Side-chain swaps in an antibody Fv against ribonuclease P protein component 1

The target is archaeal ribonuclease P protein component 1: MISPQNVLRHELLGLNVLVVSASNPGHVGVSGRIIDETKNTLIIQTEGKKKRIPKRSSVFRIRLPDGTIVDVDGSSLEAQPERRISMRIK

The starting Fv, numbered sequentially along each chain, is: VH: EVQLVQSGAEVKKPGSSVKVSCKASGGNFNDFIISWVRQAPGQGLEWMGVIFPIFDTTDYAQKFQGRVTITADESTSTAYMELSSLRSEDTAVYYCARSDFIDDSGAAWYWGQGTLVTVSS VL: NFMLTQPHSVSESPGKTVTISCTRSSGSIDSEYVQWYQQRPGSAPTTVIYRDSERPSGVPDRFSGSIDSSSNSASLTISGLKTEDEADYYCQSSGDSPFYRVFGGGTKLTVL

All structures and binding effects described here are predicted by computation, and none has been measured.

The first design, VH F101I + VL P56H + VL Y100H, has higher predicted affinity than the start. VH F101 lies against target N16, G32 and T46, and the smaller isoleucine keeps G32 and T46. Neither VL position makes steady target contact before or after, so the contacts do not explain the gain. This design becomes the template, the best so far and the basis for further swaps.

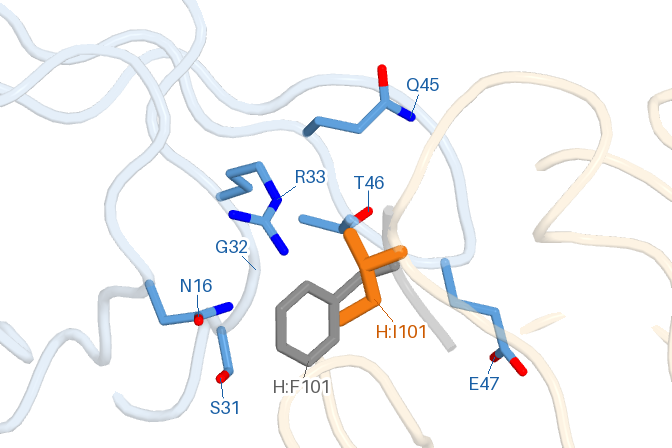
VH F101I near target N16, G32 and T46, with the old side chain gray, the new one orange and the target's residues blue. Throughout, dashed lines are the polar contacts of just the one model drawn; the text goes by what most predictions agree on, which may be fewer bonds.

With VH I101L + VL E32Y + VL P98G, predicted affinity is much lower. In the template, VH I101 meets target G32 and T46, VL E32 forms a salt bridge with target K51, and VL P98 rests on target G29 and V30. The variant cannot be placed reliably, perhaps because it loses both a charge and proline's rigidity.

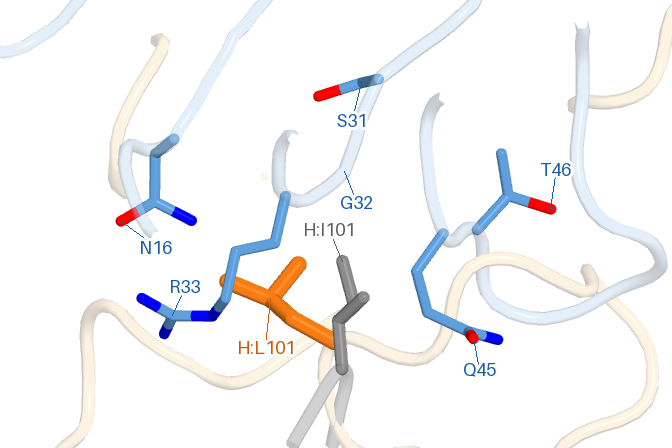
VH I101L, laid onto the template's pose, near target G32 and T46.

VL F99Y + VL R101S is predicted to be very harmful. VL F99 normally covers target G29, while VL R101 pairs with target E47. The new binding geometry is uncertain, but a short, neutral serine cannot replace arginine's salt bridge, which is one plausible cause.

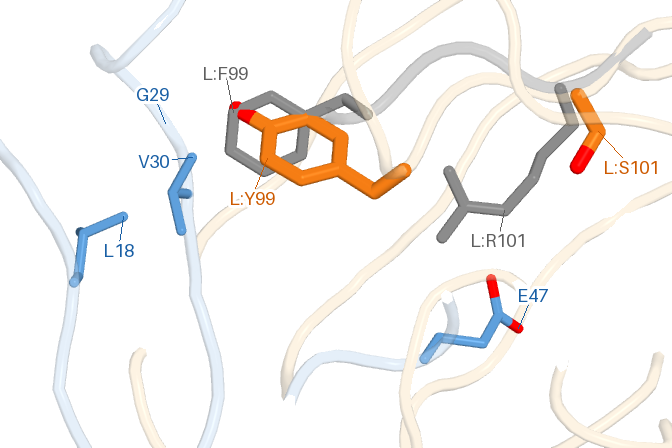
VL F99Y + VL R101S, laid onto the template's pose, with target G29 and E47.

Predicted affinity is also far lower for VH A107N + VL E32W. VH A107 only grazes target E47 in the template, whereas VL E32 complements the charge of target K51. Tryptophan substitutes neutral bulk for that charge, though without a dependable model of the complex neither swap can be singled out.

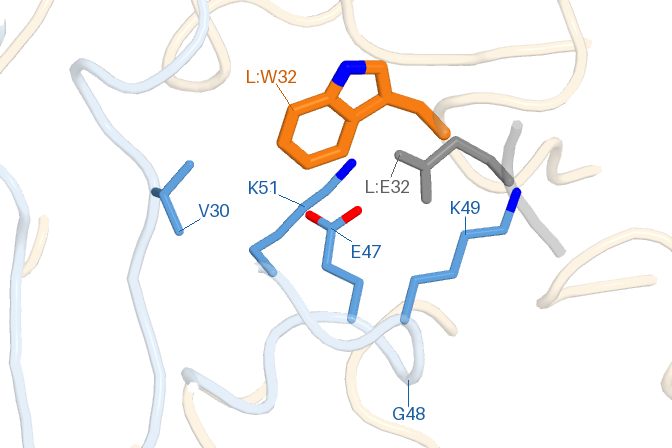
VL E32W beside target K49 and K51.

VH F52Y + VH I101F is predicted to be helpful. The tyrosine in CDR-H2 stays against target S31, and the restored phenylalanine meets target G32 and T46 as isoleucine does. Nearby, VH I102 gains a backbone hydrogen bond to target R33, while VH D31 loses its salt bridge to that arginine. The benefit may lie in this local adjustment, and both swaps enter the template.

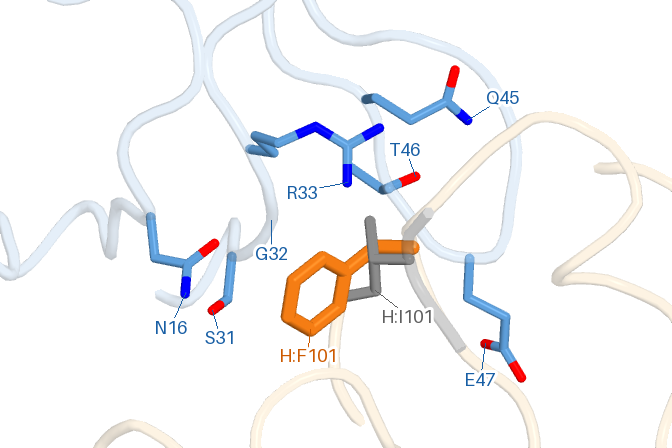
VH I101F among target G32, R33 and T46.

VH F101I + VL P98G lowers predicted affinity sharply. The Fv shifts: VH residue 101 leaves target G32 and T46 for N16 and a backbone hydrogen bond with S31, and the VL glycine merely brushes target V28 and G29. VH I33 loses its packing on target E47 and VH S99 its hydrogen bond there, although CDR-H2 gains contacts with target L18 and R61. Since the first design accommodates isoleucine, losing the proline, alone or in this combination, is the likelier cause.

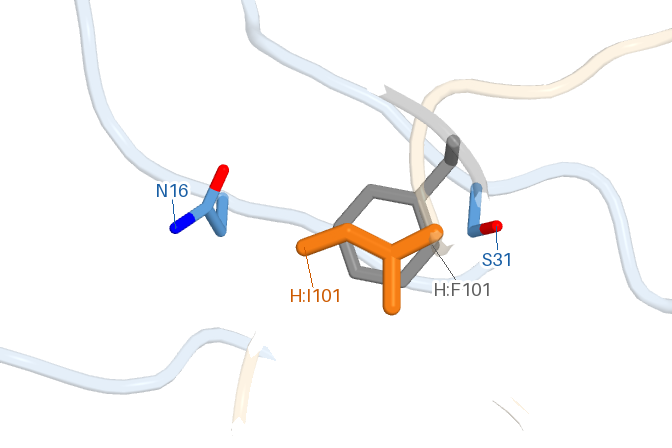
VH F101I near target N16 and S31, with the old binder laid onto the new pose.

For VH F101S + VH D104Q, the prediction is much lower affinity. The swaps remove the ring lying on target G32 and T46 and the charge that pairs with target K50. No reliable arrangement emerges, possibly because CDR-H3 gives up packing and electrostatic attraction together.

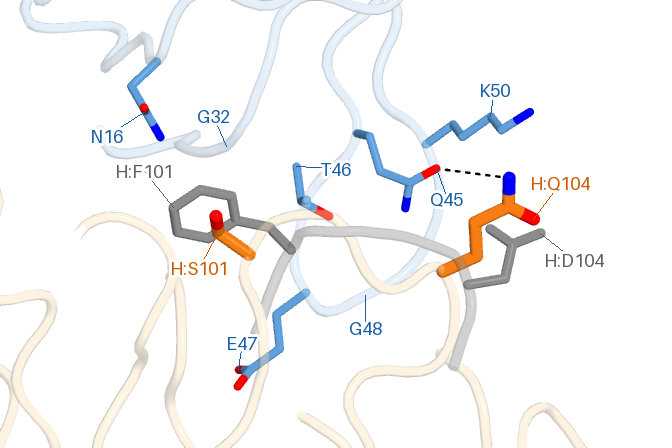
VH F101S + VH D104Q with target G32, T46 and K50.

VL S31E + VL P98Y is predicted to be strongly harmful. In the template, VL S31 has only glancing contact with target K49, while VL P98 fits against target G29 and V30. Tyrosine may be too large for that spot or may reshape CDR-L3, but the modelled complex is too uncertain to tell.

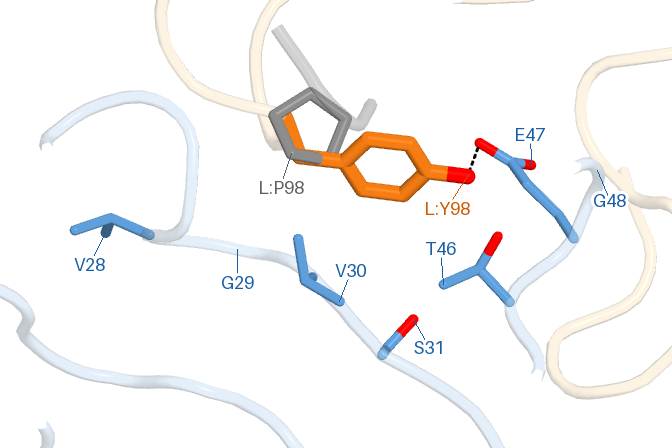
VL P98Y near target V28, G29 and V30.

VH S99I + VL P98L likewise gives far lower predicted affinity. Isoleucine lacks the hydroxyl with which VH S99 can hydrogen-bond to target E47. Leucine remains nonpolar, like the proline on target G29 and V30, but does not constrain the backbone. Either loss could matter, and the new contacts cannot be assigned with confidence.

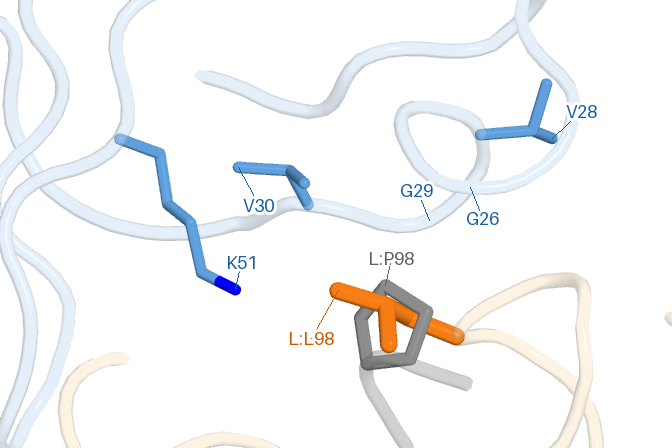
VL P98L alongside target G29 and V30.

A large drop in predicted affinity follows VH W109I + VL F99I. VH W109 donates a hydrogen bond to target E47, which an isoleucine side chain cannot do. VL F99 offers a flat ring to target G29, and a branched side chain may cover a glycine less well. Both explanations are tentative, as the variant's placement is unresolved.

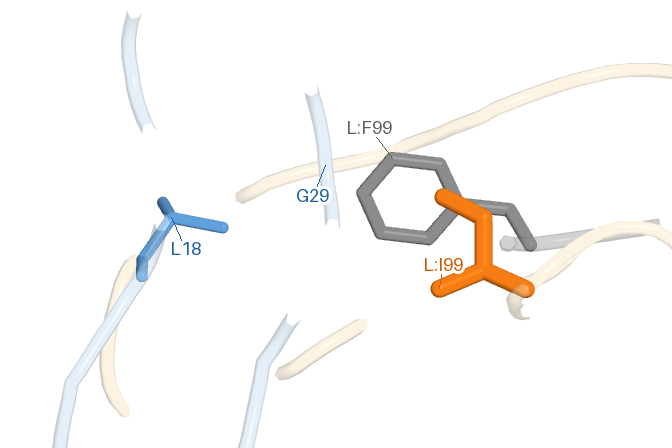
VL F99I with target L18 and G29.

VH F101M + VH D104G + VL Y33F is predicted to do considerable harm. Methionine lies on target S31 and G32 instead of G32 and T46, and forms a main-chain hydrogen bond with target E47. Glycine forfeits the salt bridge to target K50, and VH I102 loses its bond to target R33. VL F33 preserves the tyrosine's packing on target G48 and K49, so suspicion falls mainly on the VH swaps.

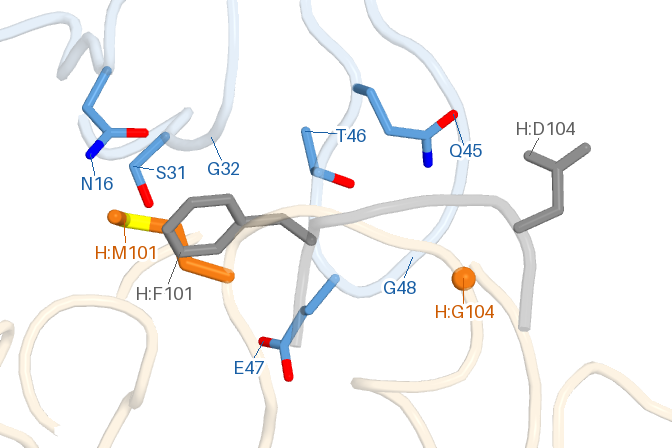
VH F101M + VH D104G near target S31, G32 and E47.

With VH G106L + VL R101K, predicted affinity falls far below the template's. Lysine retains the salt bridge to target E47, but leucine loses glycine's light touch on that residue. Elsewhere in CDR-H3, VH F101 parts from target T46, VH D104 from target K50, and VH A107 loses a main-chain hydrogen bond with target E47, although VL E32 gains a bond to the backbone of target K49. Glycine may permit a loop shape that leucine disfavors.

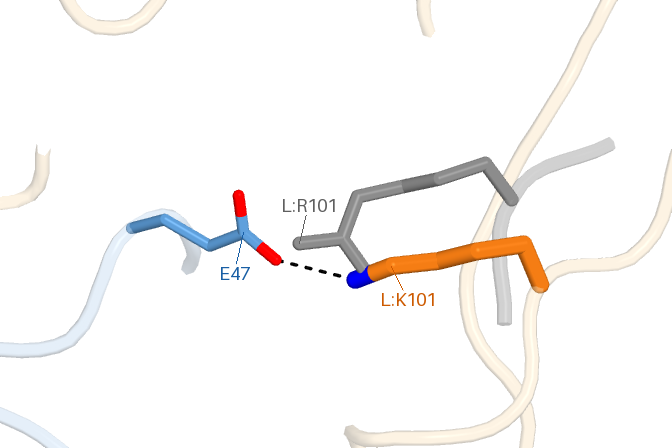
VL R101K beside target E47.

VH A107K + VL F99I also has much lower predicted affinity. Lysine lies against target Q45 and E47 in place of alanine's main-chain bond, and isoleucine scarcely reaches target G29. At target R33, the VH D31 salt bridge replaces the VH I102 bond, while VH D104 loses target K50. A disturbed CDR-H3 and poorer cover of target G29 may both contribute.

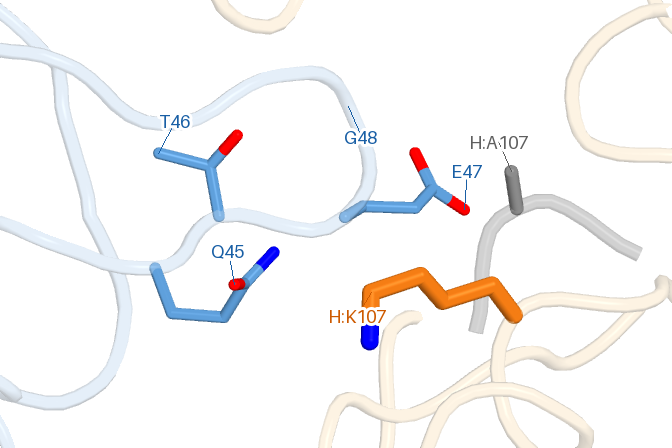
VH A107K next to target Q45 and E47.

VH A107S + VL D30S + VL P98G is predicted to be harmful, though less severely. VL S30 keeps the backbone hydrogen bond to target K49, which apparently does not require aspartate. VH S107, however, only skims target E47, the VL glycine loosens the contact with target G29 and V30, and the salt bridge from VH D104 to target K50 disappears again.

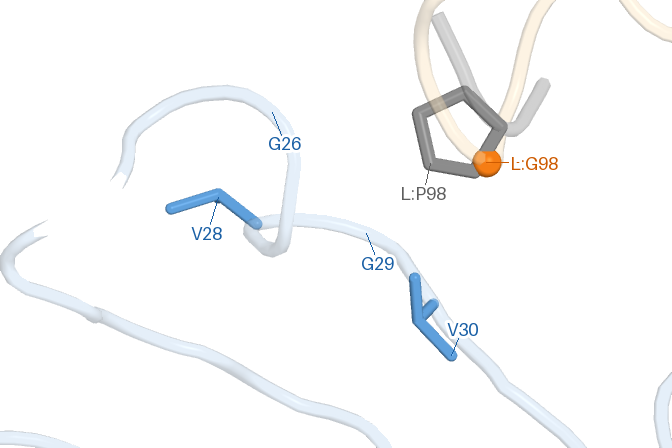
VL P98G near target V28, G29 and V30.

Predicted affinity is far lower with VH S99G + VL E32Y. Glycine gives up both the hydrogen bond and the packing at target E47, and tyrosine trades the salt bridge with target K51 for a faint contact with G26. The losses spread to VH A107 at target E47, VL D30 at target K49 and VL P98 at target V30, suggesting that the original polar contacts help seat neighboring residues.

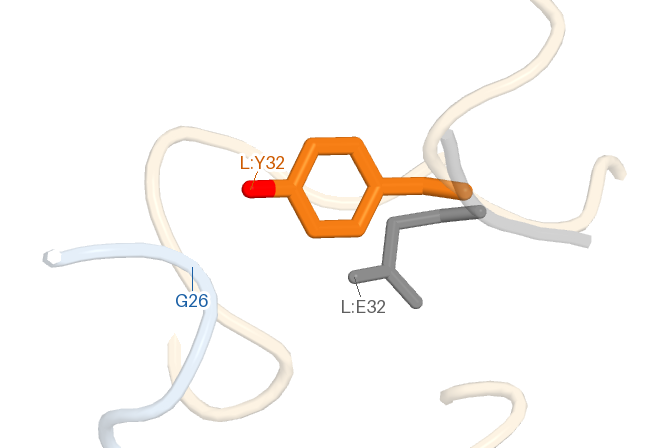
VL E32Y and target G26, with the old binder laid onto the new pose.

VH F55L + VH D100N is predicted to be very harmful. VH F55 spans a broad patch of target N16, V17, L18, R61, R63 and I69, whereas VH D100 hardly meets target T46 and E47. Leucine may be too small to fill the ring's place, although there is no trustworthy geometry to confirm it.

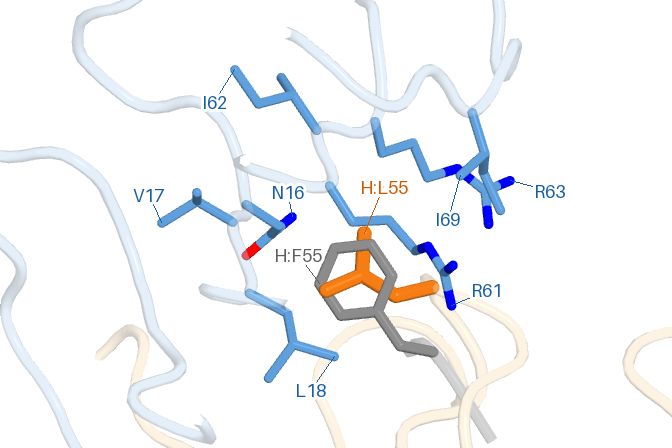
VH F55L among target N16, L18, R61, R63 and I69.

VH D100G + VH I102V gives higher predicted affinity. Glycine, like aspartate, makes only slight contact with target T46 and E47, while valine packs against target R33 in place of isoleucine's backbone bond. VH D31 regains its salt bridge to target R33 and VH D104 adds a hydrogen bond to target Q45, though VH A107 loses its main-chain bond to target E47. Removing a negative charge near that glutamate may help, as may a more pliable loop. This design becomes the template.

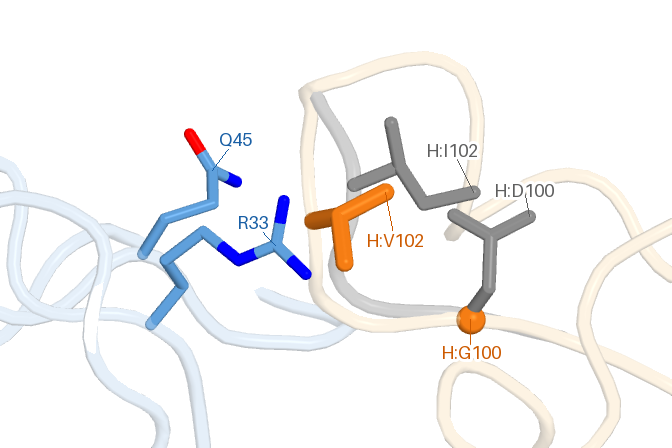
VH D100G + VH I102V with target R33 and Q45.

For VH I54D + VL S94K, predicted affinity is much lower. VH I54 rests on target N16 and R63 and makes a backbone hydrogen bond to the latter, while VL S94 just reaches target E47. Each new charge looks complementary to a target neighbor, yet the variant has no well-defined binding mode. Lost nonpolar packing or the cost of burying charges may outweigh any attraction.

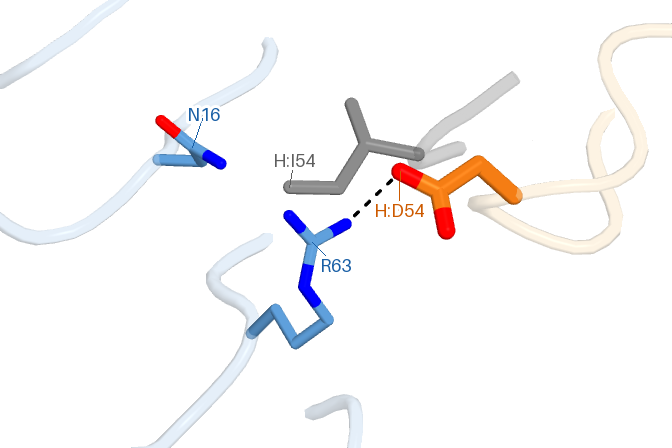
VH I54D beside target N16 and R63.

The best design overall carries VH F52Y + VH D100G + VH I102V + VL P56H + VL Y100H, and its predicted affinity is far higher than that of the start, with a confidently modelled interface. Its sequence is: VH: EVQLVQSGAEVKKPGSSVKVSCKASGGNFNDFIISWVRQAPGQGLEWMGVIYPIFDTTDYAQKFQGRVTITADESTSTAYMELSSLRSEDTAVYYCARSGFVDDSGAAWYWGQGTLVTVSS VL: NFMLTQPHSVSESPGKTVTISCTRSSGSIDSEYVQWYQQRPGSAPTTVIYRDSERHSGVPDRFSGSIDSSSNSASLTISGLKTEDEADYYCQSSGDSPFHRVFGGGTKLTVL

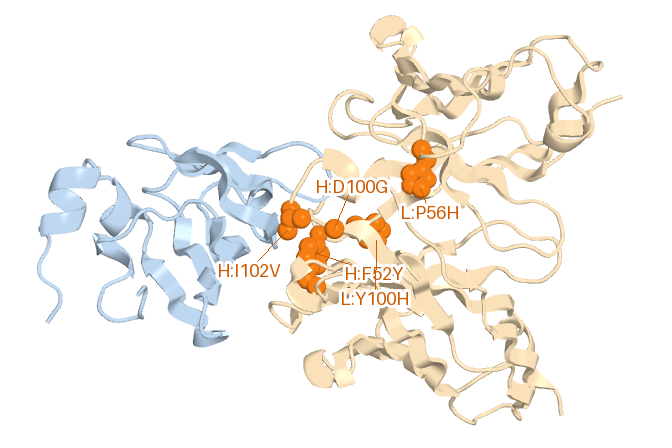
The whole final complex, with the target pale blue, the binder pale orange and side chains that differ from the start as orange spheres.

The predictions favor a binder that matches the charged target loop from E47 to K50 and the adjoining K51. Target E47 takes a positive partner in VL R101, hydrogen bonds from VH S99 and VH W109, and packing from VH I33. The acidic VH D104 and VL E32 pair with target K50 and K51, while VL Y33 covers target G48 and K49. Further acids, VH D31 and VH E74, meet target R33 and R63.

Along the target's strands, the predictions favor aromatic rings at VH 52, 55 and 101, although isoleucine can serve at 101 in one setting, and nonpolar side chains at VH 54 and 102. Near target G29 they favor VL P98 and VL F99, and every design replacing either has lower predicted affinity. They disfavor removing the partners of the target's charged residues, putting bulk at VH 106 or 107, and adding a charge merely because an opposite one lies nearby. Because every design combines swaps, these preferences are inferences from combinations, and no single swap's effect is established.